The target is a small bacterial protein containing a DUF2007 domain. The binder, an antibody Fv, meets it along two helical stretches, one of them running into the C-terminal tail.

Target sequence: MNEETNEETVELIAVQGEVEASVIKGLLGSAGIMAIMKSDVVQGVTPITVDGLGVVKVFVKQGDLERARELIEEYRRGE

Starting Fv: VH: QVQLVESGGGLVKPGGSLRLSCAASGFTFKIRLLTWIRQAPGQGLEWVSYINLYIDSIYYADSVKGRFTISRDNAKNSLFLQMNSLRVEDTAVYYCARGSLARGMDVWGQGTTVTVSS VL: DIQMTQSPSSLSASVGDRVTITCRASQSIVGLLNWYQQKPGKAPKLLIYAVTRLRSGVPSRFSGSGSGTDFTLTISSLQPEDFATYYCQQLDSSSLLTFGQGTRLEIK

Structure prediction before any mutation:
């Protein structure tokens, strides 16, 4: 069986809080990049509603990594 | 610095055509959204059409679909709007705007006025 | 299609007041939500992008917040030059660029 269709996801970035995670999701989605959002706040340890500011890790397919990094760099570039 | 200058507006009868141009100066390396937005007299902003260069997609508002065509010429750093079958309700100031997915529409032209009347 | 509804449609306030303008999406949207200021006879100017980020040169009295369907622009201490119409604008990951209908802010 050819494994090419099962491209591994890799961590792109970790961001703080729900608003920034939503921005990253929107940015990647509008550029045609599928992203998986994973929170470090695990149910049973800390209720998600307690801090709302937990770290969110963003994963993309290996083949999208460079395009995704360029988008993030553009978004976060200062003057 | 990037400047945008619209041209091609004017007075036209219903059913007529106009072609709007938007010329950029000052060069920009990271244009990702190319947009036409209009504003009828005394009204709010209405998007007309845009190009998402990240996925090479073109979108039109329902009110102009089939009548207007957006296009660009990268060598001339220019954006165009071909407007056919014009109606009185197309009367507006037409702005071009450029930006990125990440940072919104941060550069706008001064606008060009289109008047459609008998 | 996603509709963006601003409230109030207009308001009058005094210099120094705290002003809040709300933008509501007809369904949940991602964080590509921007705010523009337009003065009469002028093109709009970007104030805030990505919900909360101020454009370079925008006074710190402007701030943005929100998520999901509800977004807010706040002017913490209104100044005379803030007389303008304010628009929210979203870009959904699947389709359309849409503006709210605008909020006209008048200074008493």
């Amino acid at each position: 069986m050819n494994e090419e269709t099962n491209e591994e996801t890799v961590e792109l970035i970790a961001v703080q809080g729900e608003v920034e995670a939503s921005v990253i999701k929107g940015l990647l989605g509008s550029a045609g990049i599928m992203a998986i959002m994973k929170s470090d706040v695990v149910q049973g340890v800390t209720p998600i509603t307690v801090d709302g500011l937990g770290v969110v890790k963003v994963f993309v397919k290996q083949g999208d990594l460079e395009r995704a990094r360029e988008l993030i760099e553009e978004y976060r570039r200062g003057e | 610095q990037v400047q945008l200058v619209e041209s091609g507006g004017g007075l036209v009868k219903p059913g007529g055509s106009l072609r709007l141009s938007c010329a950029a100066s000052g060069f920009t390396f990271k244009i990702r959204l190319l947009t036409w937005i209009r504003q009828a007299p005394g009204q709010g902003l209405e998007w007309v059409s845009y190009i998402n260069l990240y996925i090479d997609s073109i979108y039109y508002a329902d009110s102009v679909k089939g009548r207007f065509t957006i296009s660009r010429d990268n060598a001339k750093n220019s954006l165009f709007l071909q407007m056919n079958s014009l109606r009185v309700e197309d009367t507006a100031v037409y702005y071009c705007a450029r930006g990125s997915l990440a940072r919104g529409m941060d550069v706008w032209g001064q606008g060009t006025t289109v008047t459609v009347s008998s | 299609d996603i509709q963006m509804t601003q409230s109030p449609s207009s308001l009058s306030a005094s210099v120094g007041d705290r002003v809040t303008i709300t933008c509501r999406a007809s369904q949940s949207i991602v964080g590509l939500l921007n705010w523009y200021q337009q003065k009469p006879g002028k093109a709009p100017k970007l104030l805030i992008y990505a919900v909360t980020r101020l454009r370079s040169g925008v006074p710190s009295r402007f701030s943005g917040s929100g998520s999901g369907t509800d977004f807010t622009l706040t002017i913490s201490s209104l100044q005379p030059e803030d007389f303008a119409t304010y628009y929210c604008q979203q870009l959904d990951s699947s389709s359309l660029l849409t503006f709210g209908q605008g909020t006209r802010l008048e200074i008493k």

Binder residues carry H: (heavy chain) or L: (light chain), target residues have no prefix, and numbering is sequential along each chain. The site spans roughly Val19 to Gly32, and Arg67 onward. All structures and binding changes here come from a model's predictions, not from measurement. Each trial edits the incumbent, the best design so far.

## Trial 1: H:A102D and H:R103M

In CDR-H3, H:Ala102 rests against Leu27 and Tyr75, while H:Arg103 hydrogen-bonds to the backbone of Glu74, Tyr75 and Arg77. According to the prediction, the variant binds far worse than the incumbent. The pose shifts, leaving H:Asp102 near the like-charged Glu20 and H:Met103 against Val19. Aspartate probably suits the hydrophobic patch poorly, and methionine cannot replace arginine's side-chain hydrogen bonds.

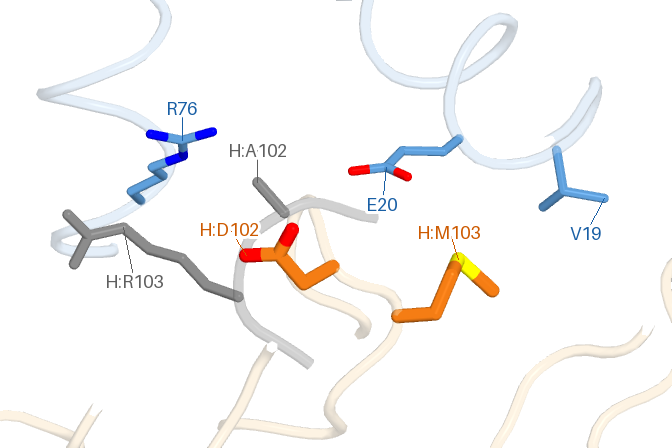
H:A102D and H:R103M near Val19, Glu20 and Arg76, with the old binder overlaid on the new pose, old side chains gray, new ones orange and target residues blue. The close-ups each come from a single predicted structure, whose polar contacts are dashed; some don't hold up in repeat predictions, and the text doesn't count them.

## Trial 2: L:D92L and L:S93L

In CDR-L3, L:Asp92 grazes Ser30 and L:Ser93 lies against Gly29. Versus the incumbent, this variant is predicted to be the weaker binder. L:Leu92 only brushes Gly26, Leu27 and Ser30, L:Leu93 finds no stable contact, and L:Gly31 loses its backbone-to-backbone hydrogen bond with Ser22. The leucines seem to find little to bury themselves in.

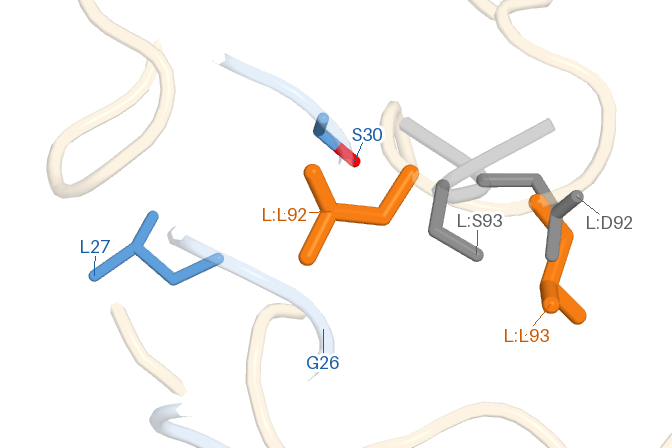
L:D92L and L:S93L near Gly26, Leu27 and Ser30, with the old binder overlaid on the new pose.

## Trial 3: H:A102S and L:S93R

H:Ala102 touches Leu27 and Tyr75, and L:Ser93 touches Gly29. With these edits, the modelled complex weakens sharply. H:Ser102 keeps both neighbors, but L:Arg93 merely skims Ser30, and CDR-L1 loses its packing against Lys25 and Leu27. Either a hydroxyl in a nonpolar spot or a bulky arginine could be responsible.

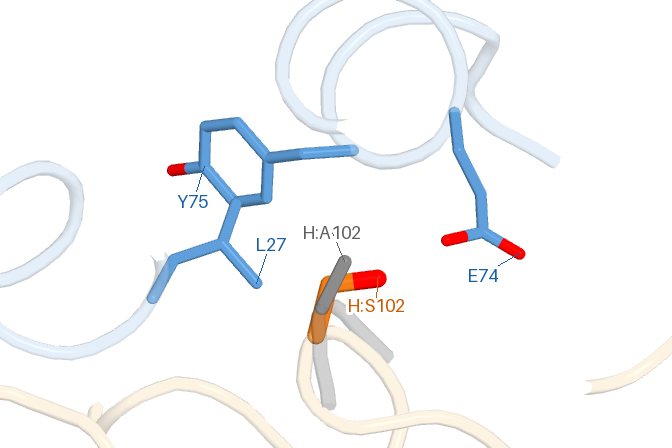
H:A102S beside Leu27, Glu74 and Tyr75.

## Trial 4: H:N52V and L:S93V

H:Asn52, in CDR-H2, hydrogen-bonds to the Ser30 backbone, next to where L:Ser93 meets Gly29. Predicted affinity is severely compromised. The model cannot place the variant with confidence, so its contacts are unknown. Valine's side chain cannot make asparagine's hydrogen bond, which is one plausible cost.

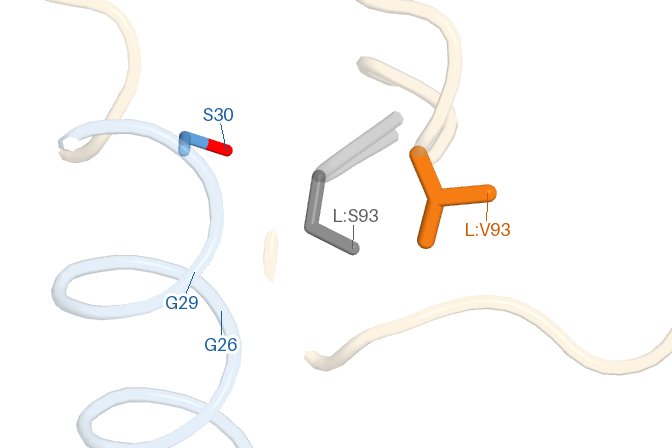
L:S93V near Gly26, Gly29 and Ser30, with the variant overlaid on the incumbent's pose.

## Trial 5: L:G31R and L:Y49G

L:Gly31, in CDR-L1, makes two hydrogen bonds to Ser22 through its backbone, and the framework residue L:Tyr49 lightly touches Tyr75. The prediction has this variant binding much worse than the incumbent. No reliable pose emerges. Arginine may crowd a close backbone approach, while losing the tyrosine ring may leave neighboring loops unsupported.

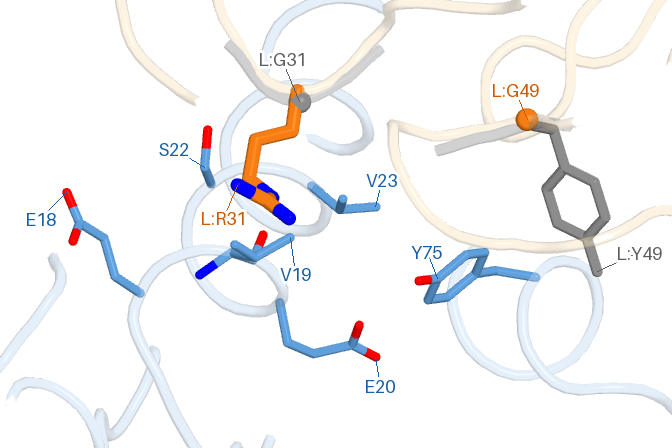
L:G31R and L:Y49G near Val19, Ser22, Val23 and Tyr75, with the variant overlaid on the incumbent's pose.

## Trial 6: H:R32M and L:G31S

H:Arg32, in CDR-H1, just reaches Glu74, and L:Gly31 bonds to Ser22. Against the incumbent, the variant is expected to be a far weaker binder. H:Met32 has no lasting contact, L:Ser31 only grazes Ser22 and Val23, and L:Val30 leaves Lys25. The missing Ser22 hydrogen bonds suggest that even a small side chain is too much at L:31, though the lost charge at H:32 may also matter.

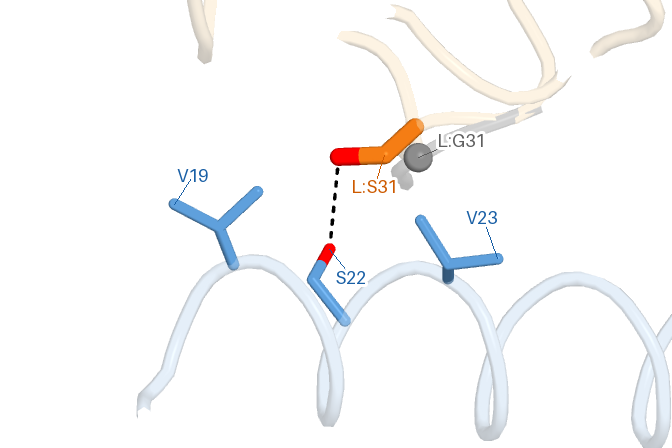
L:G31S beside Val19, Ser22 and Val23.

## Trial 7: H:K30G, L:I29V, L:V30A and L:G31N

H:Lys30 sits near the like-charged Arg77. In CDR-L1, L:Ile29 brushes Ser22, L:Val30 leans on Lys25 and Gly26, and L:Gly31 bonds to Ser22. Owing to these edits, the computed complex weakens greatly. Its pose is uncertain and the four effects cannot be separated, but the result again fits a need for glycine at L:31.

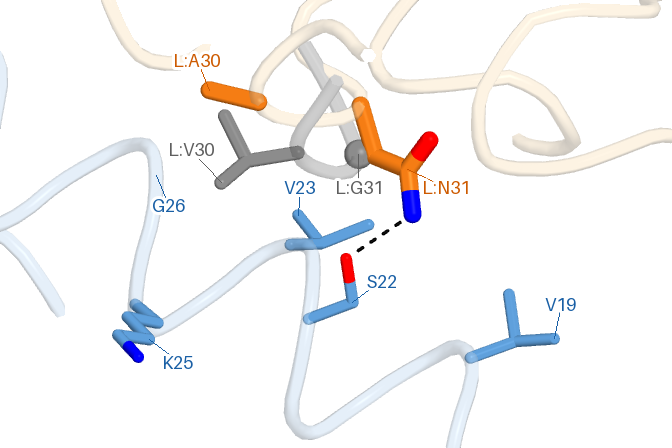
L:V30A and L:G31N near Ser22, Val23, Lys25 and Gly26.

## Trial 8: H:A102V, L:V30Q, L:V51L and L:S93Q

H:Ala102 contacts Leu27 and Tyr75, L:Val30 contacts Lys25 and Gly26, L:Val51 in CDR-L2 contacts Val19, and L:Ser93 contacts Gly29. Modelled affinity is compromised. H:Val102 adds Glu74, L:Gln30 retains only Lys25, L:Leu51 moves to Val23, and L:Gln93 stays on Gly29. L:Arg53 gains a hydrogen bond to the Tyr75 backbone but loses its salt bridge with Glu20, and L:Ala50 leaves Val23. Four larger side chains together probably disturb a snug fit.

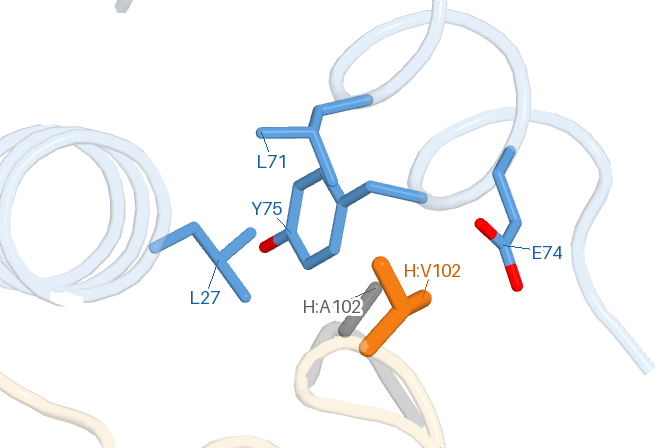
H:A102V among Leu27, Leu71, Glu74 and Tyr75.

## Trial 9: H:L101I, L:L32M, L:L91Q and L:S93N

H:Leu101 covers Ser30 and Ala31, L:Leu32 covers Gly26 and Leu27, L:Leu91 skims Ser30, and L:Ser93 meets Gly29. According to the prediction, the variant binds far worse than the incumbent. There is no trustworthy pose to inspect. Three leucines facing one helix change together, so their shape may matter as well as their hydrophobicity.

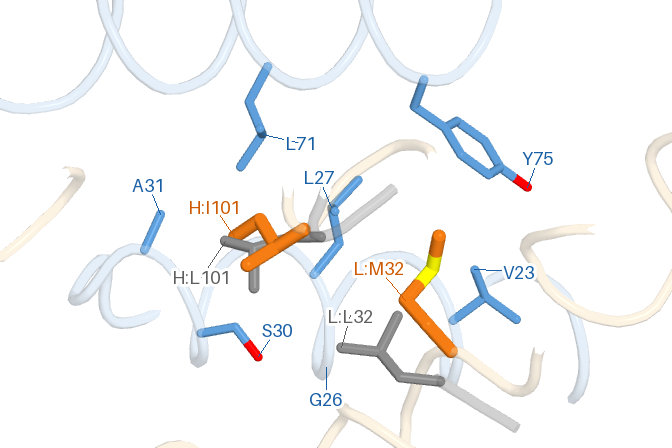
H:L101I and L:L32M near Gly26, Leu27, Ser30 and Ala31.

## Trial 10: H:R103Y and L:L91F

H:Arg103 bonds to the backbone of Glu74, Tyr75 and Arg77, while L:Leu91 makes slight contact with Ser30. Versus the incumbent, the variant is predicted to be much the weaker binder. The model settles on no dependable pose. Tyrosine may be unable to reach the same backbone groups, or phenylalanine may crowd the neighboring loops.

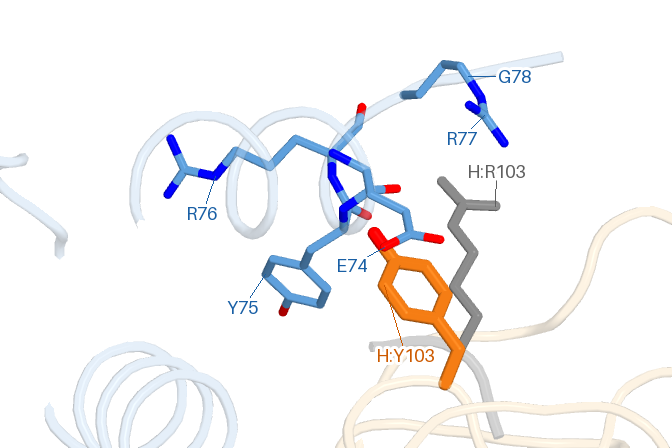
H:R103Y near Glu74, Tyr75, Arg77 and Gly78, with the variant overlaid on the incumbent's pose.

## Trial 11: H:R32K, H:S100T, H:R103H and H:D106N

H:Arg32 and H:Ser100 both graze Glu74, H:Arg103 bonds to the backbone around the helix end, and H:Asp106 has no consistent contact. With these edits, the modelled complex strengthens, and the variant becomes the incumbent with all four carried forward.

H:Lys32 makes no steady contact, but H:Thr100 now presses against Glu74. H:His103 hydrogen-bonds to the Glu74 backbone and lies against Glu74, Gly78 and Glu79. The terminal Glu79 also brushes H:Asn106, packs against L:Tyr49, and forms hydrogen bonds with L:Tyr49 and L:Ser56. The gain likely comes from engaging this acidic tail: histidine offers a compact ring that can both pack and donate a hydrogen bond, and asparagine removes a nearby negative charge. No single edit can be credited.

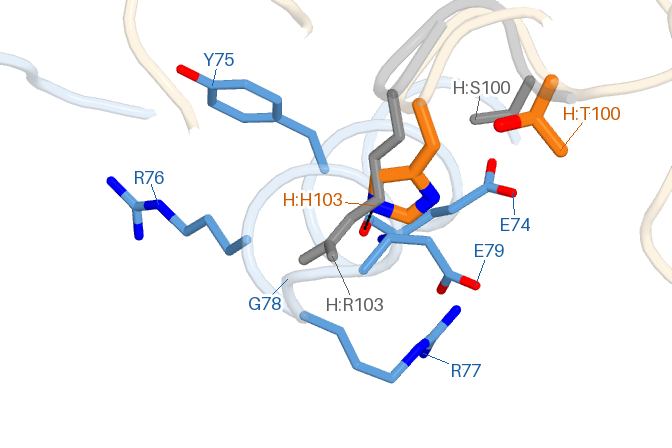
H:R103H and H:S100T beside Glu74, Tyr75, Gly78 and Glu79.

## Trial 12: H:K30S and L:V30D

In the incumbent, H:Lys30 lightly touches Glu74 and L:Val30 rests on Gly26. Predicted affinity is improved, and both edits pass into the new incumbent. H:Ser30 still just touches Glu74, while L:Asp30 packs against Lys25 and Gly26 and forms a salt bridge with Lys25. L:Arg55 also comes to rest on Glu79. The new charge pair, which valine, alanine and glutamine cannot supply, is the likeliest reason, although H:K30S may contribute.

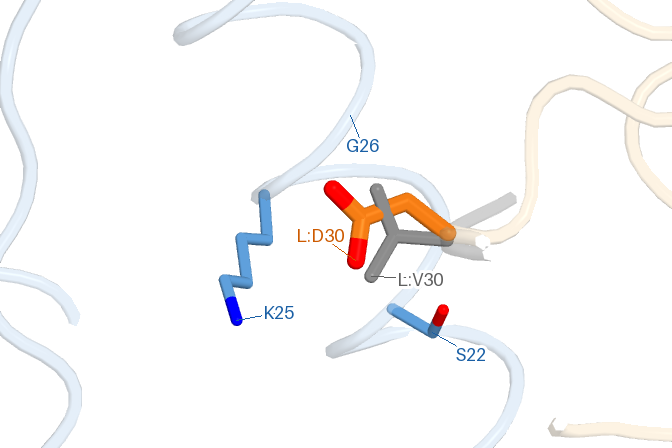
L:V30D beside Ser22, Lys25 and Gly26.

## Trial 13: H:L101D and L:D30V

H:Leu101 now covers Leu27, Ser30 and Ala31, and L:Asp30 pairs with Lys25. The prediction puts this variant's binding far below the incumbent's. Its pose cannot be assigned confidently. Valine gives up the salt bridge, but earlier incumbents docked with it, so a charge on the hydrophobic patch is probably the greater problem.

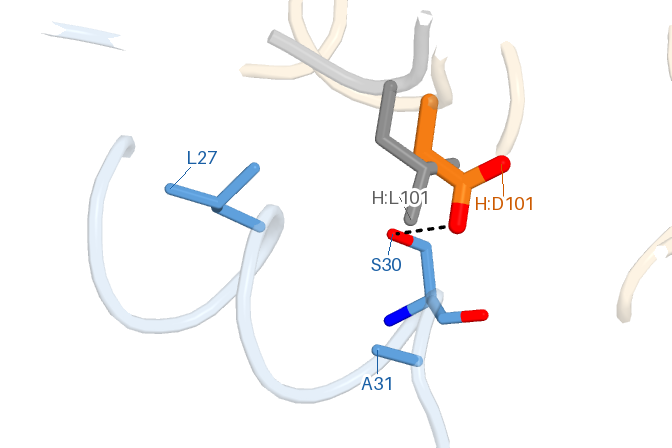
H:L101D near Leu27, Ser30 and Ala31.

## Trial 14: L:L32F and L:D92E

L:Leu32 lies over Gly26 and Leu27, and L:Asp92 now hydrogen-bonds to Ser30 through its backbone. Against the incumbent, the variant is expected to be a far weaker binder. L:Phe32 keeps both neighbors, but L:Glu92 only skims Ser30. Packing is also lost between H:Leu101 and Leu27, L:Asp30 and Gly26, and L:Ala50 and Val23. The larger side chains may prop the surfaces apart.

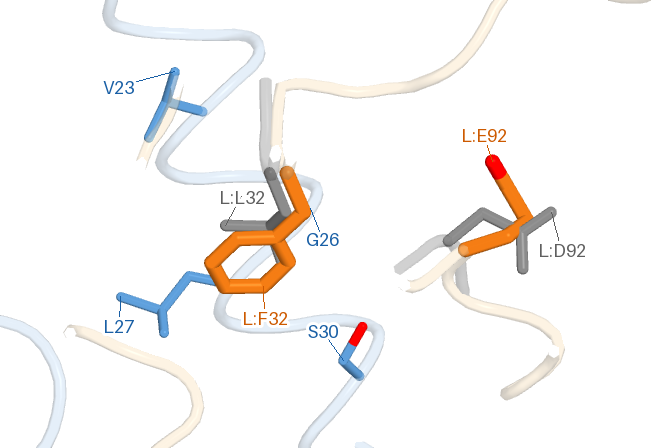
L:L32F and L:D92E near Val23, Gly26, Leu27 and Ser30.

## Trial 15: L:D30A and L:L91V

L:Asp30 packs against Lys25 and Gly26 and makes the Lys25 salt bridge, while L:Leu91 brushes Ser30. Owing to these edits, the computed complex weakens sharply. L:Ala30 only grazes Ser22, Lys25 and Gly26, and L:Val91 still brushes Ser30. The lost salt bridge is the visible cost, but every variant replacing L:Leu91 has fared badly, so that leucine may also support the loops.

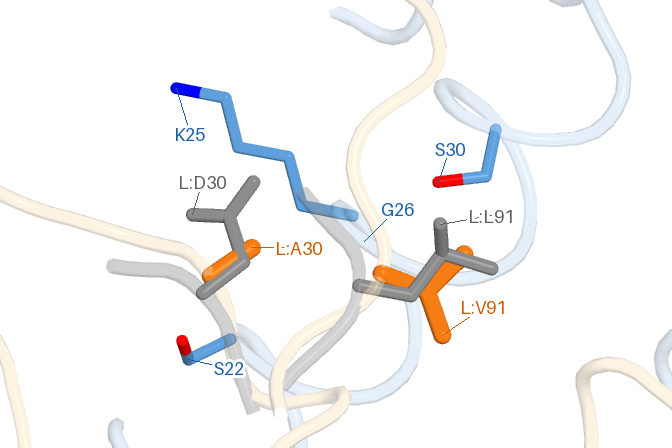
L:D30A and L:L91V near Ser22, Lys25, Gly26 and Ser30.

## What this target wants

The best design is the trial 12 variant, carrying H:K30S, H:R32K, H:S100T, H:R103H, H:D106N and L:V30D. It has a confidently modelled interface and is predicted to bind far better than the starting Fv.

Final Fv: VH: QVQLVESGGGLVKPGGSLRLSCAASGFTFSIKLLTWIRQAPGQGLEWVSYINLYIDSIYYADSVKGRFTISRDNAKNSLFLQMNSLRVEDTAVYYCARGTLAHGMNVWGQGTTVTVSS VL: DIQMTQSPSSLSASVGDRVTITCRASQSIDGLLNWYQQKPGKAPKLLIYAVTRLRSGVPSRFSGSGSGTDFTLTISSLQPEDFATYYCQQLDSSSLLTFGQGTRLEIK

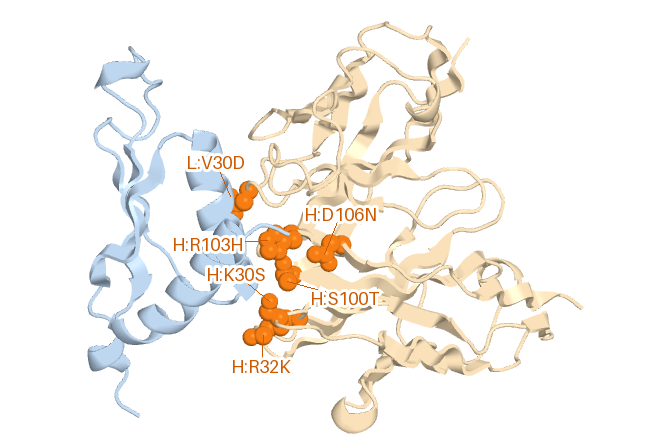
The whole final complex, with the target pale blue, the binder pale orange and side chains that differ from the start as orange spheres.

The predictions favor a close-fitting nonpolar center. H:Leu101 and L:Leu32 cover Leu27 and its small neighbors, H:Ala102 and L:Ala50 meet Tyr75, and H:Tyr54, H:Ile55 and L:Val51 extend the packing to Leu71, Ala31 and Val19. Glycine at L:31 appears to let the backbone reach Ser22, while H:Asn52 and the L:Asp92 backbone hydrogen-bond to Ser30.

At the edges, they favor complementary charges and hydrogen bonds: aspartate at L:30 for Lys25, arginine at L:53 for Glu20, and histidine at H:103, supported by H:Thr100 and L:Tyr49, for Glu74 and the tail.

They disfavor acidic residues at H:101 or H:102, any side chain at L:31, extra bulk at L:32, H:102, L:92 or L:93, and replacing L:Leu91. Because every trial combines edits, these preferences are inferred from patterns across variants rather than established one position at a time.